# Designing a minibinder for Eimeriidae calmodulin

How can a small helical protein grip greasy side chains that lie among charged ones? Calmodulin from Eimeriidae poses this problem: covering its leucines and phenylalanines frees water, but burying a neighbouring charge without a partner costs energy. Our binder has 69 residues, and every change is made to the binder. All structures, gains, losses and ties here are computational estimates, not measurements.

Target sequence: MATESSIASAFAAAAKGQSSFPVGQLATAARAAGASPSLAEVKRFGDKCGASVGAAAFKEFCMQTSHKDSEEDLLALFEAMDLQLTGKVKKKDIKKCLLTFGEPLTQQEADAVLDELFPEEEDIPYQVFIQKLLL

Starting binder: MLSPDQRTRLRREVRESGLILPDMALAGYYGVPPSPRLRRFMEAVGVETHEELLAYVLERQRELDEGAQ

## The first helix and the far end of the interface

Q: Compare the mutant carrying aspartate in place of Leu10 with the starting design. Which is predicted to bind more tightly?

A: The starting design, which remains the running best. Leu10, in the first helix, nestles against the target's Leu98, Val113, Phe129 and Leu133. The mutant has no reliable modelled pose, probably because a carboxylate fares badly in such oily surroundings.

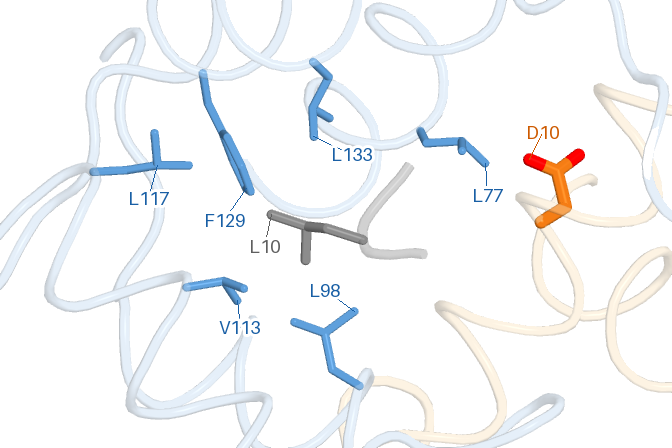
Aspartate in place of Leu10, overlaid on the earlier pose near target Leu98, Val113, Phe129 and Leu133, with the old side chain gray, the new orange and target residues blue. These views use one predicted model apiece and draw its polar contacts as dashes; only those that persist from model to model count as bonds in the text.

Q: What does serine in place of Gln61 do to predicted recognition of the target?

A: Recognition suffers, so Gln61 stays. This third-helix residue only grazes the target's Lys96 and Thr100, yet the mutant cannot be placed with confidence. Such light contact does not explain the loss.

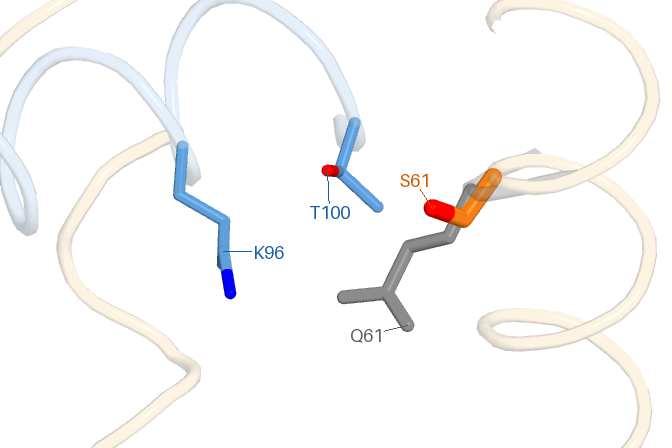
Serine in place of Gln61, overlaid on the earlier pose beside target Lys96 and Thr100.

Q: Do arginine in place of Leu10 and proline in place of Glu13 together affect predicted binding?

A: They seem to: binding weakens, the pose becomes uncertain, and neither is kept. Arginine brings charge to Leu10's hydrophobic site. Proline can disrupt a helix, and it lacks the side chain with which Glu13 hydrogen-bonds to the backbone of target Glu103. Either could be responsible.

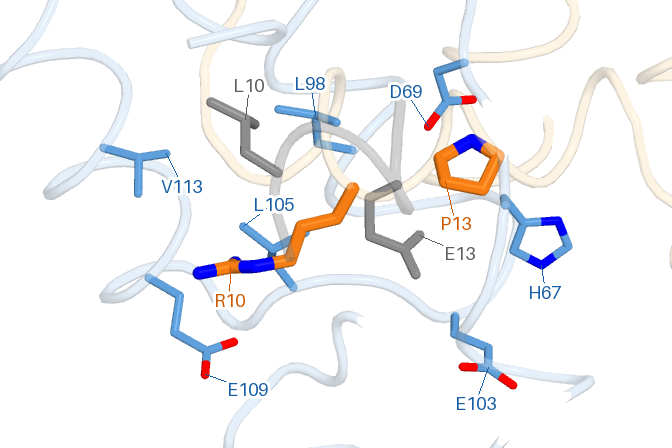
Arginine in place of Leu10 and proline in place of Glu13, overlaid on the earlier pose near target Leu98, Glu103 and Val113.

## Around the target's Phe101

Q: Set a mutant with alanine in place of both Ser17 and Glu43 against the running best. Which is predicted to bind more tightly?

A: The mutant, which becomes the running best. Ser17 touches target Cys97 and Phe101, whereas Ala17 touches Leu77 and Phe101. Position 43, in the second helix, has no lasting contact either way. Alanine favors helices and may suit this nonpolar patch better than a hydroxyl, but we cannot divide the credit between the changes.

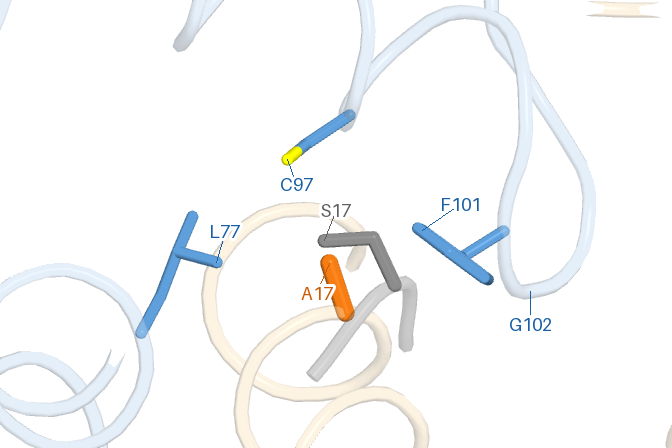
Alanine in place of Ser17, with target Leu77, Cys97 and Phe101.

Q: Can you help me understand how serine in place of Leu21 affects recognition?

A: Predicted recognition suffers badly, and we keep leucine. Leu21, in the first helix, rests on the ring of target Phe101. Small, polar serine presumably cannot cover that ring, and no dependable pose emerges.

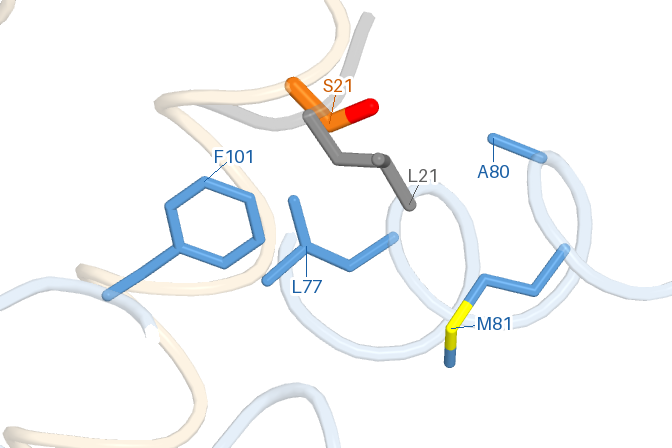
Serine in place of Leu21, with target Leu77, Met81 and Phe101.

Q: Tell me whether valine in place of Ile20 affects binding.

A: It seems to: predicted binding weakens, so isoleucine stays. Both side chains reach target Phe101, but valine is a carbon smaller and may cover it less fully. The binder's Arg9 also loses its hydrogen bond to the backbone of target Glu103.

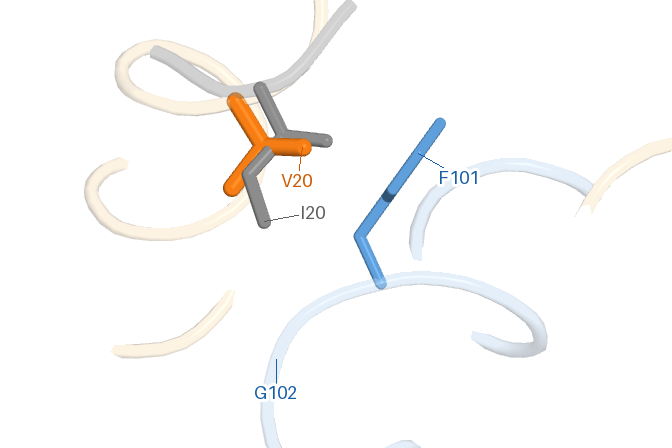
Valine in place of Ile20, beside target Phe101 and Gly102.

## The edges of the interface

Q: Which is predicted to bind more tightly, the running best or a mutant with aspartate in place of Leu2 and isoleucine in place of Asp65?

A: The running best, by a wide margin, and the mutant has no trustworthy pose. Leu2, in the opening loop, lies against target Val113, Glu116 and Leu117, where aspartate would meet grease and a like charge. Isoleucine, in the third helix, cannot make Asp65's salt bridge to target Lys96. Both may contribute.

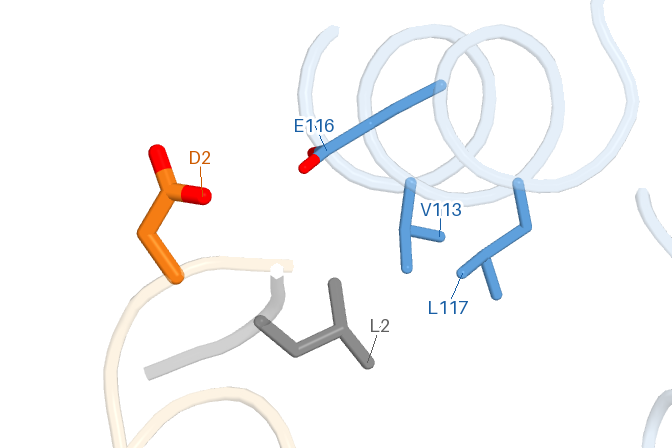
Aspartate in place of Leu2, with target Val113, Glu116 and Leu117.

Q: How does glutamate in place of Asp5 alter predicted recognition?

A: It looks essentially the same, and Asp5 stays. Aspartate, early in the first helix, forms a salt bridge with target Arg31. The longer glutamate leans on Thr28 and Arg31 without that bridge, suggesting some latitude here.

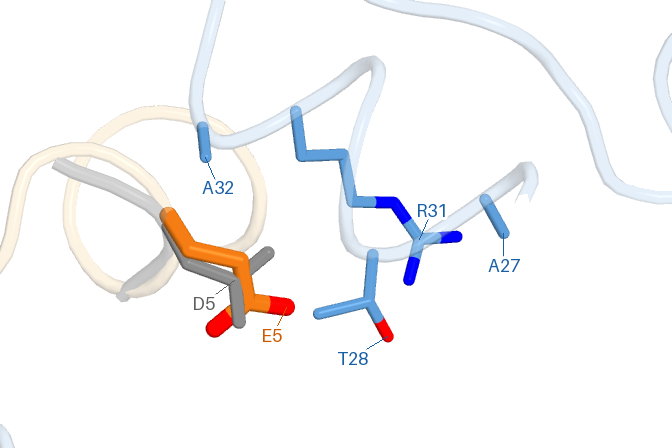
Glutamate in place of Asp5, near target Thr28 and Arg31.

Q: Does glutamine in place of Leu64 affect predicted binding?

A: It appears to weaken it, so leucine is retained. Leu64, in the third helix, lies against target Lys96 and Leu99. Glutamine keeps the Leu99 contact and hydrogen-bonds to Thr100, while the binder's Gln61 loses its own bond to that threonine. Trading polar partners apparently does not repay the loss of a nonpolar side chain.

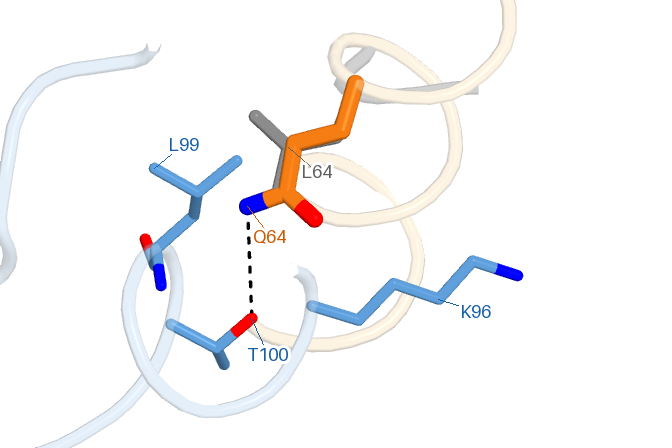
Glutamine in place of Leu64, with target Lys96, Leu99 and Thr100.

## The target's Phe101–Leu105 loop and the binder's second helix

Q: Compare arginine in place of Glu13 with the running best. Which has the stronger predicted binding?

A: The running best, which we keep. Glu13 sits near the like-charged target Glu103, so reversing its charge might seem helpful. But it also hydrogen-bonds to that residue's backbone and touches Leu105. Arginine yields no convincing pose, perhaps because the backbone bond matters more than the repulsion.

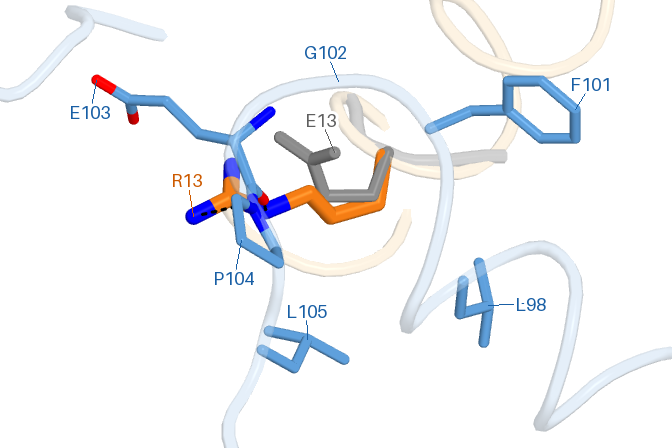
Arginine in place of Glu13, near target Leu98, Glu103 and Leu105.

Q: What happens to predicted recognition with arginine in place of Met42?

A: It improves, giving a new running best. Neither side chain keeps contact with the target, so the effect is probably indirect. In the same second helix, Phe41, Ala44 and Val45 gain contacts with target Thr100, Glu103 and Pro104, respectively. Meanwhile, the binder's Ala17 and Met24 lose touch with target Phe101.

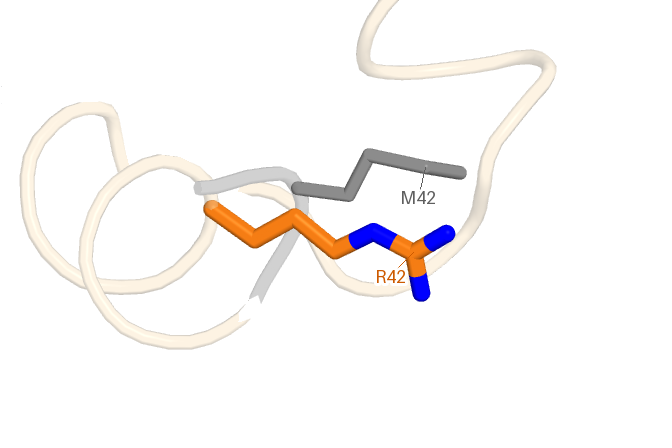
Arginine in place of Met42, with no target residue near enough to draw.

## Nonpolar contacts along the binder

Q: Tell me whether isoleucine in place of Leu2, with methionine in place of Ala17, affects binding.

A: Predicted binding weakens, and both changes are dropped. Ile2 keeps leucine's partners. Met17 leaves target Leu77 for Phe78, Cys97 and Leu98, while the binder's Arg9, Arg11 and Arg15 each give up an interaction. The larger side chain may nudge the first helix, though isoleucine's different shape could also matter.

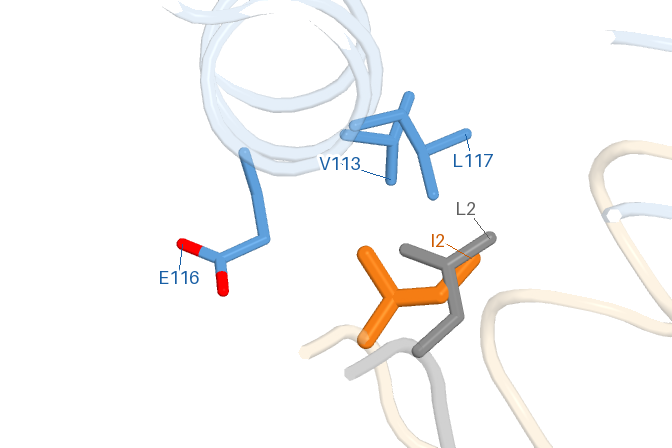
Isoleucine in place of Leu2, with target Val113, Glu116 and Leu117.

Q: With lysine in place of Leu64, is the mutant or the running best predicted to bind more tightly?

A: The running best, by far; the mutant finds no credible pose. Lysine would put a positive charge beside target Lys96 and Leu99. Taken with the glutamine result, this suggests that the position prefers a nonpolar side chain.

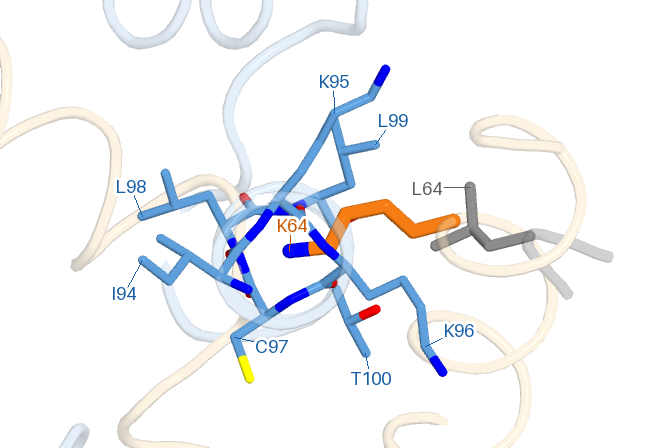
Lysine in place of Leu64, overlaid on the earlier pose near target Lys96, Leu99 and Thr100.

## Along the first helix and across to the second

Q: How do glutamate in place of Asp5 and threonine in place of Glu13 affect recognition?

A: Predicted recognition falls sharply, and neither is kept. Glu5 only brushes target Thr28 and Arg31, without the salt bridge. Thr13 touches target Leu98 but loses the Leu105 contact and the bond to Glu103's backbone. Since Glu5 alone is neutral in an earlier background, threonine is the likelier cause.

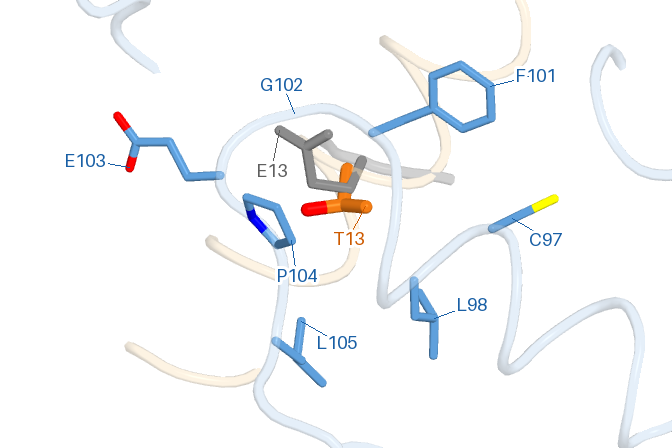
Threonine in place of Glu13, near target Leu98, Glu103 and Leu105.

Q: Do isoleucine in place of Arg7 and serine in place of Phe41 affect predicted binding?

A: They weaken it greatly and leave the pose unresolved, so we discard both. Arg7 lies along target Leu133 and Leu135, while Phe41 covers Thr100, Phe101 and Gly102. Both replacements are shorter and may leave gaps, but their effects cannot be separated.

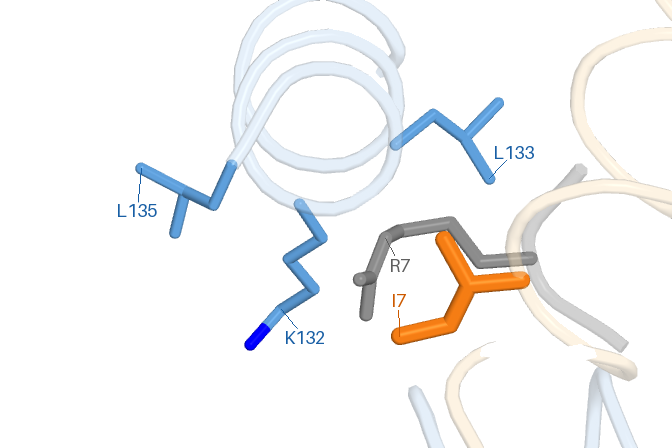
Isoleucine in place of Arg7, with target Lys132, Leu133 and Leu135.

Q: Compare asparagine in place of Pro22 with the running best. Which is predicted to bind more tightly?

A: The mutant, and we carry it forward. Pro22 has no steady partner, and Asn22 merely skims target Ala76, too little to explain the gain. Removing proline may relax the first helix. The binder's Ala17 regains target Phe101, while the second-helix contacts gained with Arg42 disappear, so those seem dispensable.

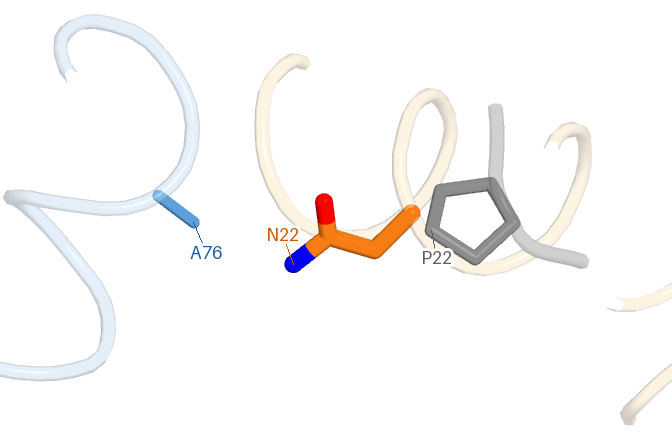
Asparagine in place of Pro22, beside target Ala76.

## What this target wants

The best design overall combines Ala17, Asn22, Arg42 and Ala43. It has a confidently modelled interface and is predicted to bind far better than the start.

Final binder: MLSPDQRTRLRREVREAGLILNDMALAGYYGVPPSPRLRRFRAAVGVETHEELLAYVLERQRELDEGAQ

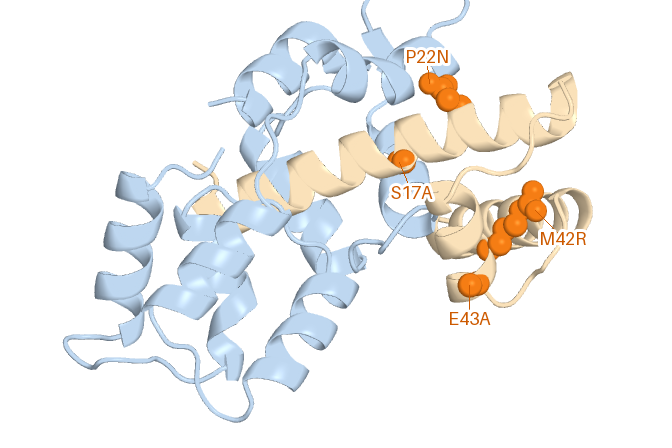
The final complex, with the target pale blue, the binder pale orange and side chains that differ from the start as orange spheres.

The predictions favor leucine at binder position 10, among the target's Leu98, Val113, Phe129 and Leu133, and leucine at 64, against Lys96 and Leu99. They favor surrounding target Phe101 with Ile20 and Leu21. Paired changes point less firmly to Leu2, a small Ala17 and an aromatic Phe41.

Among the binder's polar residues, they favor Glu13, bonded to the backbone of target Glu103, and Gln61, bonded to Thr100. The model also pairs binder Arg9 with target Glu109, Arg11 and Arg15 with Asp69, and Asp65 with Lys96, though none of these bridges is tested alone.

The predictions argue against charged or polar replacements at the hydrophobic anchors, against trimming side chains around Phe101, and against reversing a charge merely because a like charge is near. The room for improvement appears at small or peripheral positions, where a change may help the existing anchors settle.